Q: The target is a bacterial GDP-mannose pyrophosphatase: MPKKISEESLFDGILFSVQREKYQDEKEYIREFIRTKFEAVVVLPFTHDGKVILVEQFRAPVRSNLIEVVAGKVEEGEIPVEAAFRELEEETGYEAGNMVSLGKAFVTPGISTERSHYFLARDLKKGTPNPDEDENVHPIEVSMPEFERMLAEGQIEDTKSLVIYGLYRLWKGEQ

The starting minibinder is: NLLELKGGSKYEYFKAFMKEYKKENAEKIKRAKESAYDSDESKKLVDDVMRKFQEFMKEVKKELQ

Co-folded model of the target and the binder:
Amino acid sequence: MPKKISEESLFDGILFSVQREKYQDEKEYIREFIRTKFEAVVVLPFTHDGKVILVEQFRAPVRSNLIEVVAGKVEEGEIPVEAAFRELEEETGYEAGNMVSLGKAFVTPGISTERSHYFLARDLKKGTPNPDEDENVHPIEVSMPEFERMLAEGQIEDTKSLVIYGLYRLWKGEQ
Amino acid sequence: NLLELKGGSKYEYFKAFMKEYKKENAEKIKRAKESAYDSDESKKLVDDVMRKFQEFMKEVKKELQ
Repeated sequence: MPKKISEESLFDGILFSVQREKYQDEKEYIREFIRTKFEAVVVLPFTHDGKVILVEQFRAPVRSNLIEVVAGKVEEGEIPVEAAFRELEEETGYEAGNMVSLGKAFVTPGISTERSHYFLARDLKKGTPNPDEDENVHPIEVSMPEFERMLAEGQIEDTKSLVIYGLYRLWKGEQ
Repeated sequence: NLLELKGGSKYEYFKAFMKEYKKENAEKIKRAKESAYDSDESKKLVDDVMRKFQEFMKEVKKELQ
């Protein structure tokens, strides 16, 4: 276990802080990382006719529209399963009848503390249209074979979509 | 408090259910939050939530009959 010998906060924002920590092991070294003030949820939703619901949205840091699975932040006072239901409804207009946890994982532990919780959403019912700030999030329904082709051909440049697909396949193989 | 929810959406019932579930299951939630990546605790918590919510909705349907 490396020994932390000093620490400082370089930035403290609403969603995260940036930390610099010095460690002593065989040698001294510095680690700079993002400490998030939230956890995230990632949802893979299936319609009754077996389609997968994805979303397309603009991602400012990479200045691109990306095709992604449903995802969002766990809000204060929520637990992850609550956020999964909420984010699904907000981004797609669907209410899930069931949620299955596919587990949790660190997103990029080399540079951040962020952890995501993964869910399979089933028994979807179209809910009341959601007119909130997600006007720039556009739902897309694709068949599972098409989703798999999009993943295989690099049309989905989003790691959480690859991760949840892998978790889904492992879960399905255990059924 | 079911009378206050009469006529509400399934999601509104879920929110009311979760408010009480969190009060009654704080230790179970804490264990799931603190569990390791490869632990089944988070999965078991979600299964418990969904199972108990289904039971709650059966009671709601009986009260609305």

A: All structures and changes in binding here are predicted, not measured.

Q: The first round puts valine in place of the binder's Ala32, arginine in place of Lys33 and proline in place of Met50. Does this variant hold the target more tightly?

A: Seemingly not; it fares far worse, with no reliable pose predicted. Met50, in helix 3, lay against the target's Phe85, Asn98 and Met99. Proline may sacrifice that packing and distort the helix, though the helix 2 edits could also contribute.

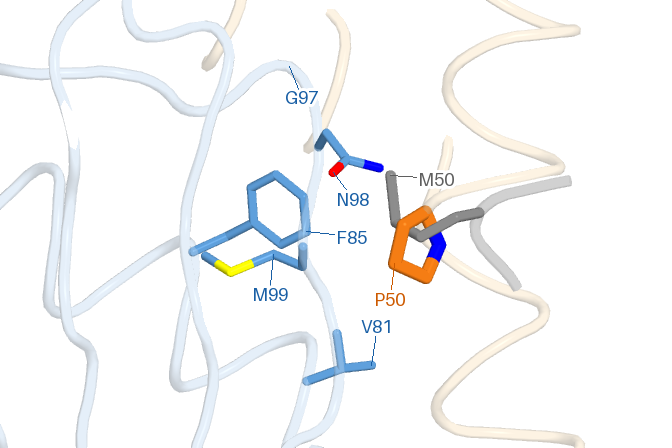
Proline in place of Met50 near the target's Phe85, Asn98 and Met99, with the old side chain gray, the new orange and target residues blue. Here and below, any dashes link polar atoms that lie close in one sampled model; the description keeps to bonds found in a majority of the models.

Q: What happens with isoleucine in place of Tyr11, leucine in place of Tyr37 and glutamate in place of Ser42?

A: Predicted binding improves, and all three carry forward. Ser42, in helix 3, only grazed the target; the longer glutamate hydrogen-bonds to its His117. In helix 1, Ile11 trades the target's Phe85 for Glu89, while the loop's Leu37 shifts from Lys104 and Ala105 to Phe106. No edit can be credited alone.

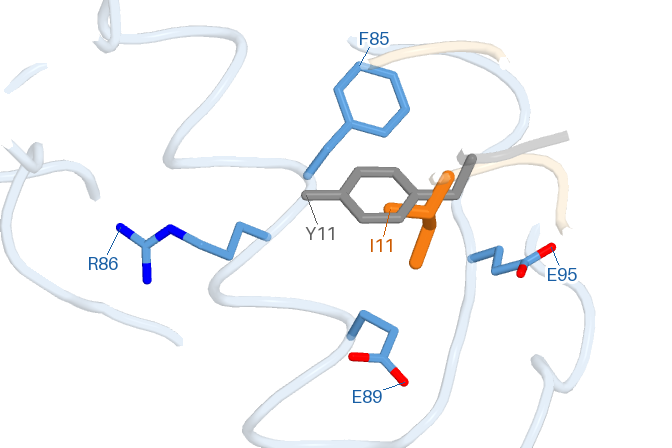
Isoleucine in place of Tyr11 near the target's Phe85, Glu89 and Glu95.

Q: Is binding diminished with threonine in place of Ser9 and tyrosine in place of Ile11?

A: No, it is predicted to be about the same, so neither stays. Tyr11 regains the target's Phe85, and position 9 skims its Glu95 either way. Isoleucine thus seems inessential to the previous gain.

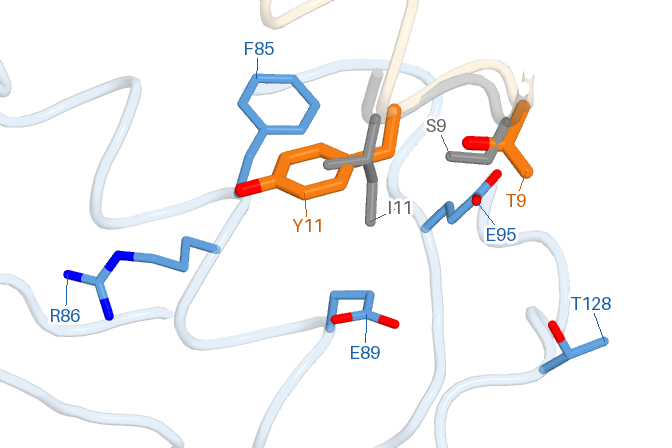
Tyrosine in place of Ile11 and threonine in place of Ser9 near the target's Phe85 and Glu95.

Q: With arginine in place of Ser35 and isoleucine in place of Lys43, how does the binder compare with the best design so far?

A: It is predicted to bind worse. Arg35 loses the loop's backbone hydrogen bond to the target's Lys104, and in helix 3, Ile43 meets Gly103 rather than Ser101 and Leu102. Binder Glu42 also ends up near the target's Glu39, where like charges may repel.

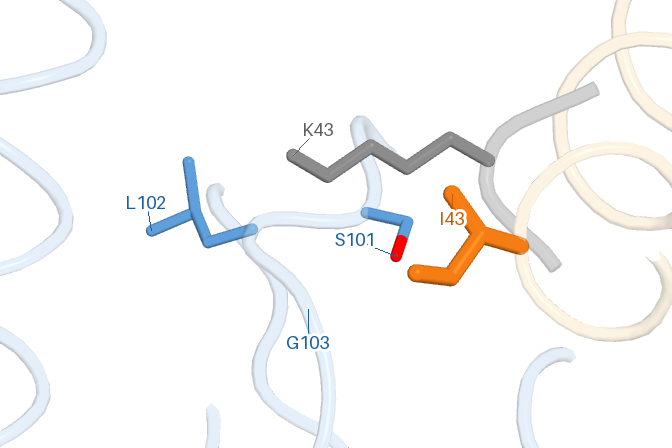
Isoleucine in place of Lys43 near the target's Ser101, Leu102 and Gly103.

Q: Does proline in place of Lys10, with tyrosine in place of Leu37, tighten the grip?

A: Seemingly not; the predicted grip stays similar, and neither is kept. Pro10 rests on the target's Glu95, and binder Ile11 gains a backbone hydrogen bond there. Tyr37 touches the target's Phe106 as leucine did.

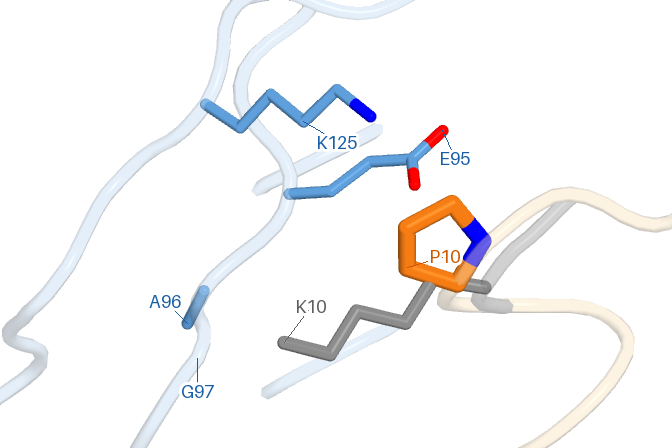
Proline in place of Lys10 near the target's Glu95 and Ala96.

Q: What happens with tryptophan in place of Ser35 and lysine in place of Glu42?

A: Predicted binding gets far weaker, without a dependable pose. Lysine cannot accept a hydrogen bond as glutamate may from the target's His117, and it brings positive charge near the target's Lys104. Tryptophan may also crowd the loop.

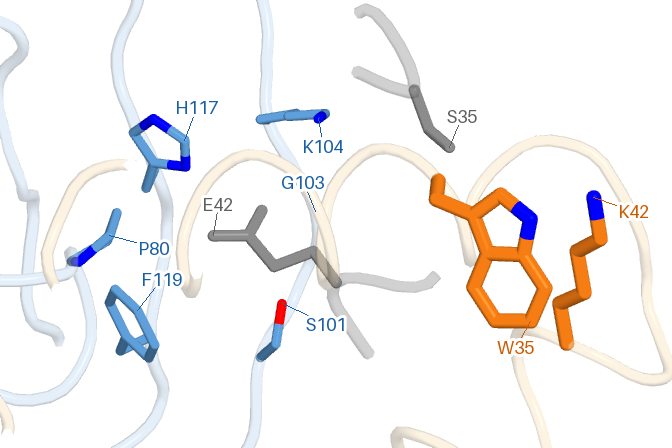
Lysine in place of Glu42 and tryptophan in place of Ser35, overlaid on the earlier pose near the target's Lys104 and His117.

Q: Is binding diminished with leucine in place of Phe14 and tyrosine in place of Lys22?

A: Yes, sharply in the prediction, which finds no convincing pose. Both sit in helix 1. Phe14 covered the target's Glu82 and Phe85, while Lys22 made a salt bridge with Glu82 and a hydrogen bond to Gly77's backbone. Uncharged tyrosine cannot supply that bridge.

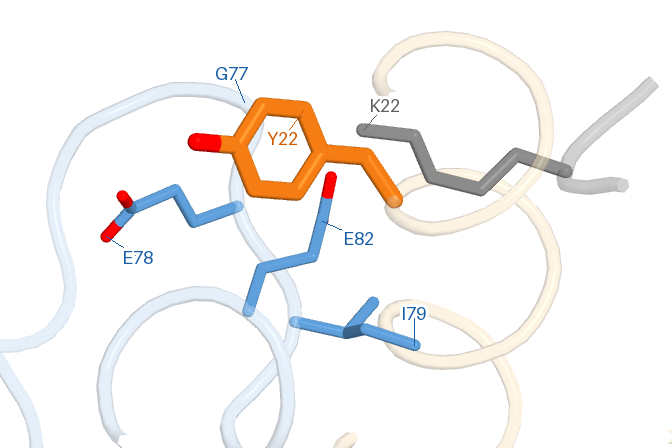
Tyrosine in place of Lys22, overlaid on the earlier pose near the target's Gly77 and Glu82.

Q: How does the binder compare after methionine in place of Leu37 and aspartate in place of Ser39?

A: It is expected to bind comparably, so neither stays. Asp39, in helix 3, keeps serine's hydrogen bond to the backbone of the target's Lys104. Met37 leaves the target's Phe106, suggesting that contact matters little.

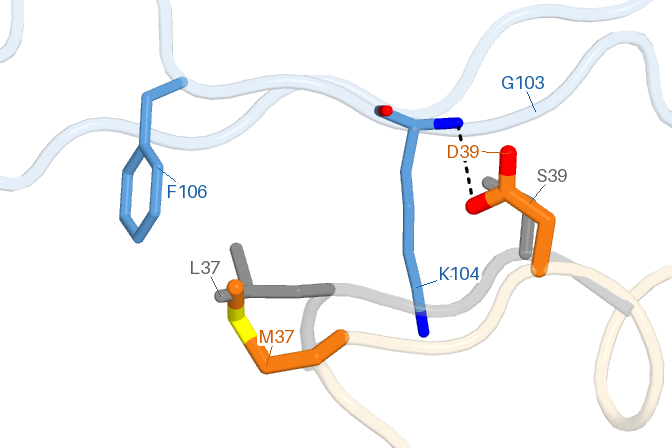
Aspartate in place of Ser39 and methionine in place of Leu37 near the target's Lys104 and Phe106.

Q: Does the binder hold more tightly with glutamine in place of Lys10 and tyrosine in place of Ile11?

A: Seemingly yes; the prediction improves, and both carry forward. Lys10 only brushed the target, whereas Gln10 hydrogen-bonds to its Ala96 backbone. Both new residues bond through their backbones to the target's Glu95, and Tyr11 lies against Phe85 and Arg86. Tyrosine brought no gain alongside Thr9, so glutamine or the pairing probably matters.

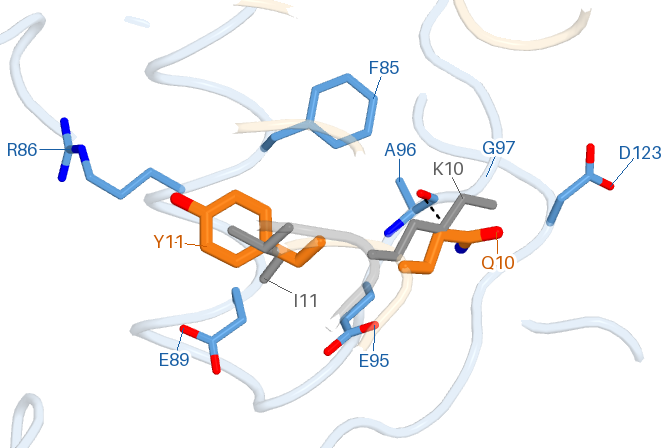
Tyrosine in place of Ile11 and glutamine in place of Lys10 near the target's Phe85, Glu95 and Ala96.

Q: What happens with glutamine in place of Phe14, glycine in place of Ala36 and alanine in place of Val46?

A: Modelled binding gets far weaker. Val46, in helix 3, sat against the target's Val81, Ser101 and Phe119, a largely hydrophobic patch that alanine hardly reaches. Gln14 loses the target's Glu82, and binder Tyr11 slips off Phe85. Gly36 keeps its backbone bond, so lost packing is the likelier cause.

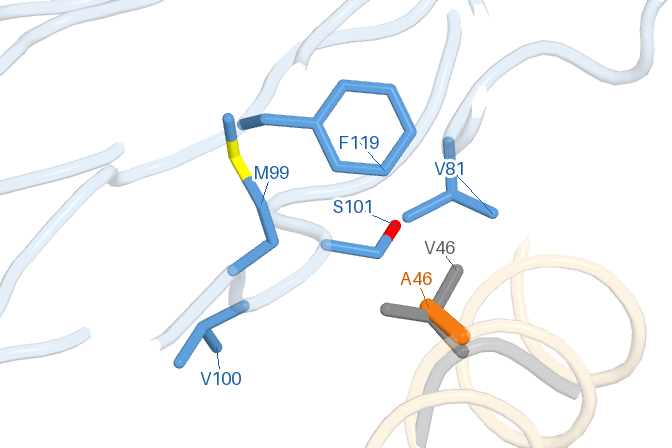
Alanine in place of Val46 near the target's Val81, Ser101 and Phe119.

Q: Is binding diminished with leucine in place of Phe14 and tyrosine in place of Ser39?

A: Yes, it is predicted to be. Leu14 retains the target's Phe85 but not Glu82, and binder Tyr11 again loses Phe85, so an aromatic ring at 14 may support its neighbour. Bulky Tyr39 also gives up the hydrogen bond to the target's Lys104.

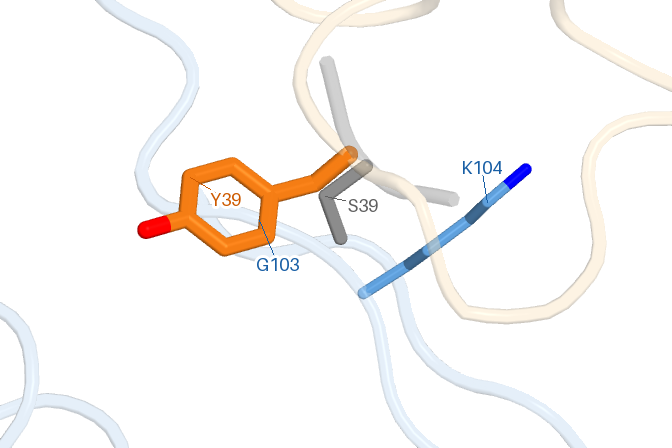
Tyrosine in place of Ser39 near the target's Gly103 and Lys104.

Q: How does the binder compare after tryptophan in place of Phe14 and asparagine in place of Asp38?

A: It is predicted to bind comparably, and neither is kept. Trp14 preserves contact with the target's Glu82 and Phe85 and adds Val81, consistent with a preference for aromatic rings. Loop position 38 had little contact to lose.

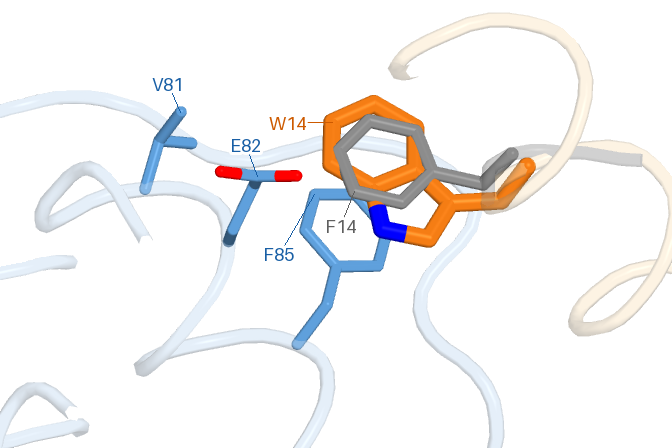
Tryptophan in place of Phe14 near the target's Val81, Glu82 and Phe85.

Q: Does the grip tighten with leucine in place of Lys22, valine in place of Ile29 and valine in place of Glu42?

A: Seemingly not; the prediction is far worse and offers no trustworthy pose. These hydrophobic side chains cannot form the salt bridge to the target's Glu82 or the hydrogen bond to His117. Val29 also shortens the helix 2 side chain that met the target's Ile79. Any of these losses could matter.

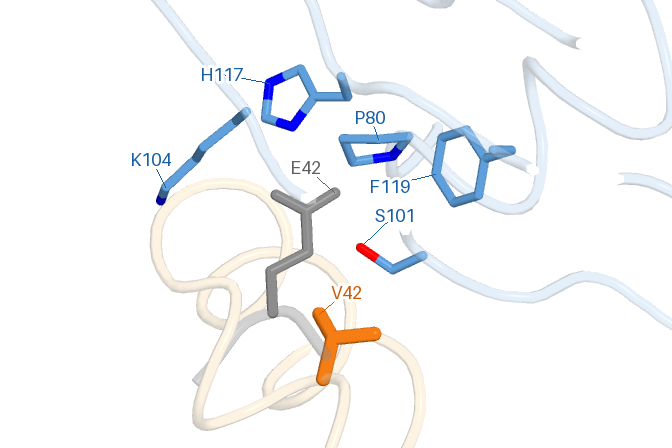
Valine in place of Glu42, overlaid on the earlier pose near the target's Lys104 and His117.

Q: What happens with isoleucine in place of Gln10 and arginine in place of Leu37?

A: Predicted binding is roughly unchanged, so neither stays. Ile10 keeps the backbone bond to the target's Glu95 and trades the Ala96 bond for contact with Lys125, so glutamine seems replaceable. Arg37 only skims the surface.

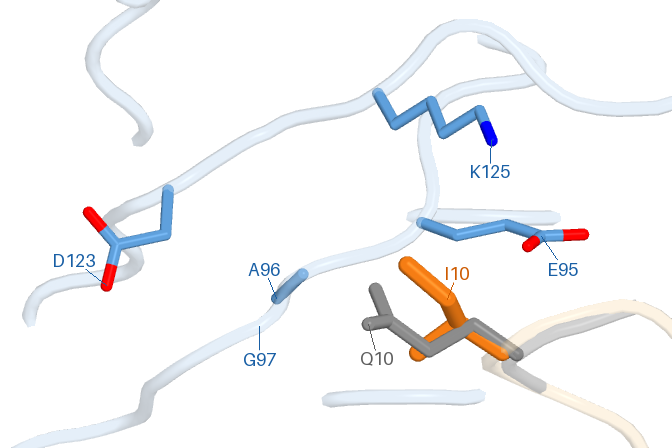
Isoleucine in place of Gln10 near the target's Glu95, Ala96 and Lys125.

Q: Is binding diminished with glutamine in place of Ile29 and arginine in place of Asp38?

A: Yes, greatly, with no reliable pose predicted. Polar glutamine probably suits the target's hydrophobic Ile79 poorly, and Arg38 may be repelled by the target's Lys104.

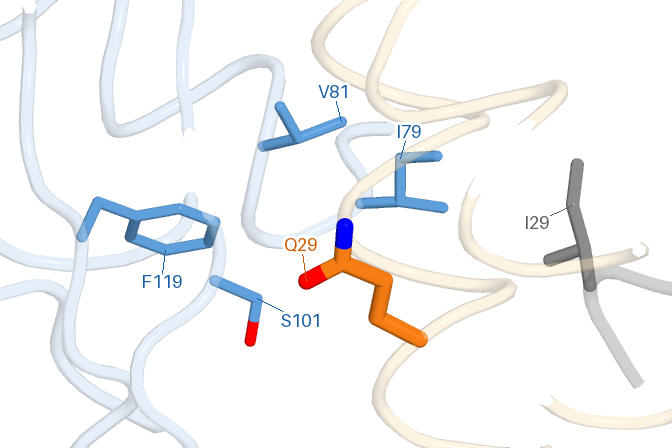
Glutamine in place of Ile29, overlaid on the earlier pose near the target's Ile79 and Val81.

Q: With leucine in place of Lys33 and glycine in place of Ser35, how does the binder compare with the best design so far?

A: It is predicted to bind better, and both carry forward. Lys33, in helix 2, had no lasting contact; leucine settles against the target's Gly77, Glu78 and Ile79, and binder Ala32 joins it on Ile79. This packing may outweigh the backbone bonds lost to the target's Lys104 and Arg115. Glycine might let the loop adjust, but the edits' effects are not separated.

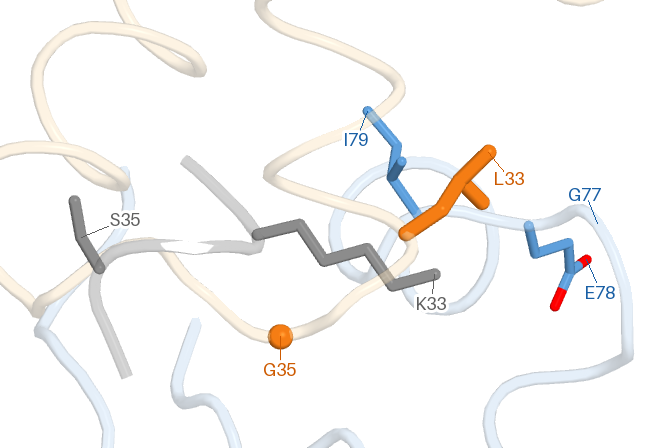
Leucine in place of Lys33 and glycine in place of Ser35 near the target's Gly77, Glu78 and Ile79, with the old binder overlaid on the new pose.

Q: Does the binder hold more tightly with serine in place of Glu4, threonine in place of Ser9 and threonine in place of Asp38?

A: Seemingly not; the predicted grip stays similar, and none is kept. All three lie in loops. Thr9 loses serine's hydrogen bond to the target's Glu95 at little apparent cost, and the others make little or no contact.

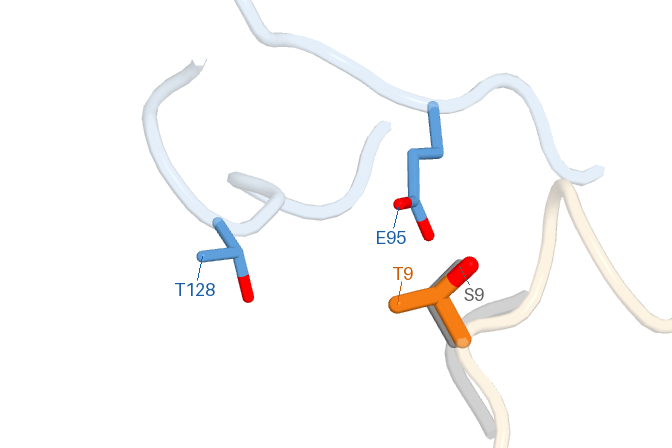
Threonine in place of Ser9 near the target's Glu95 and Thr128.

Q: What happens with threonine in place of Ser9, arginine in place of Lys22 and threonine in place of Ser39?

A: Nothing much; predicted binding is roughly unchanged, so none stays. Arg22 preserves the salt bridge to the target's Glu82 and the bond to Gly77, suggesting positive charge is what counts. The threonines lose hydrogen bonds to the target's Glu95 and Lys104, which appear dispensable.

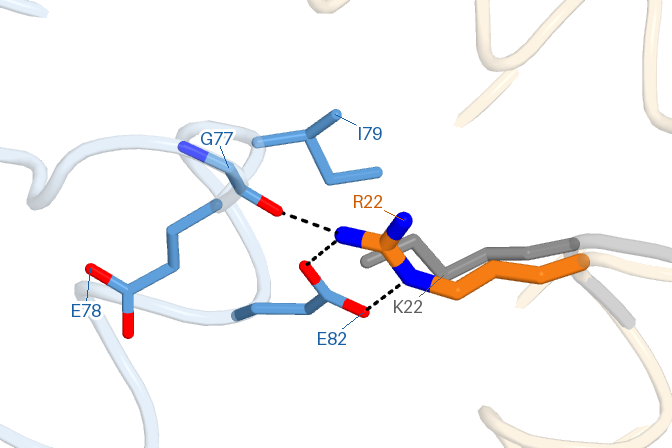
Arginine in place of Lys22 near the target's Gly77 and Glu82.

Q: Which design is best overall?

A: The one from round sixteen, predicted to bind far better than the start, with a confidently modelled interface. It gains Gln10, Leu33, Gly35, Leu37 and Glu42, and returns to Tyr11: NLLELKGGSQYEYFKAFMKEYKKENAEKIKRALEGALDSDEEKKLVDDVMRKFQEFMKEVKKELQ

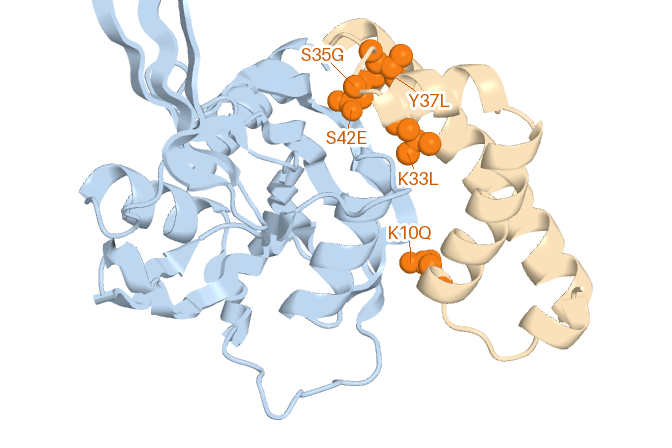
The final complex, with the target pale blue, the binder pale orange and side chains that differ from the start as orange spheres.

Q: What does this target want from a binder?

A: Edits came in groups, so individual roles are inferred. The predictions favor an aromatic ring at binder position 14 against the target's Glu82 and Phe85, a positive charge at 22 for Glu82, and glutamate at 42 for His117. They favor hydrophobic side chains at Ile29 and Leu33 around the target's Ile79, at Val46 by Val81, and at Met50 by Phe85. Binder Gln10 and Tyr11 suit the surface around the target's Glu95, though alternatives fit, and position 37 is tolerant.

The predictions disfavor bulk at binder positions 35 and 39, proline at 50, smaller or more polar residues at 14, 29 and 46, and losing or reversing the charges at 22 and 42.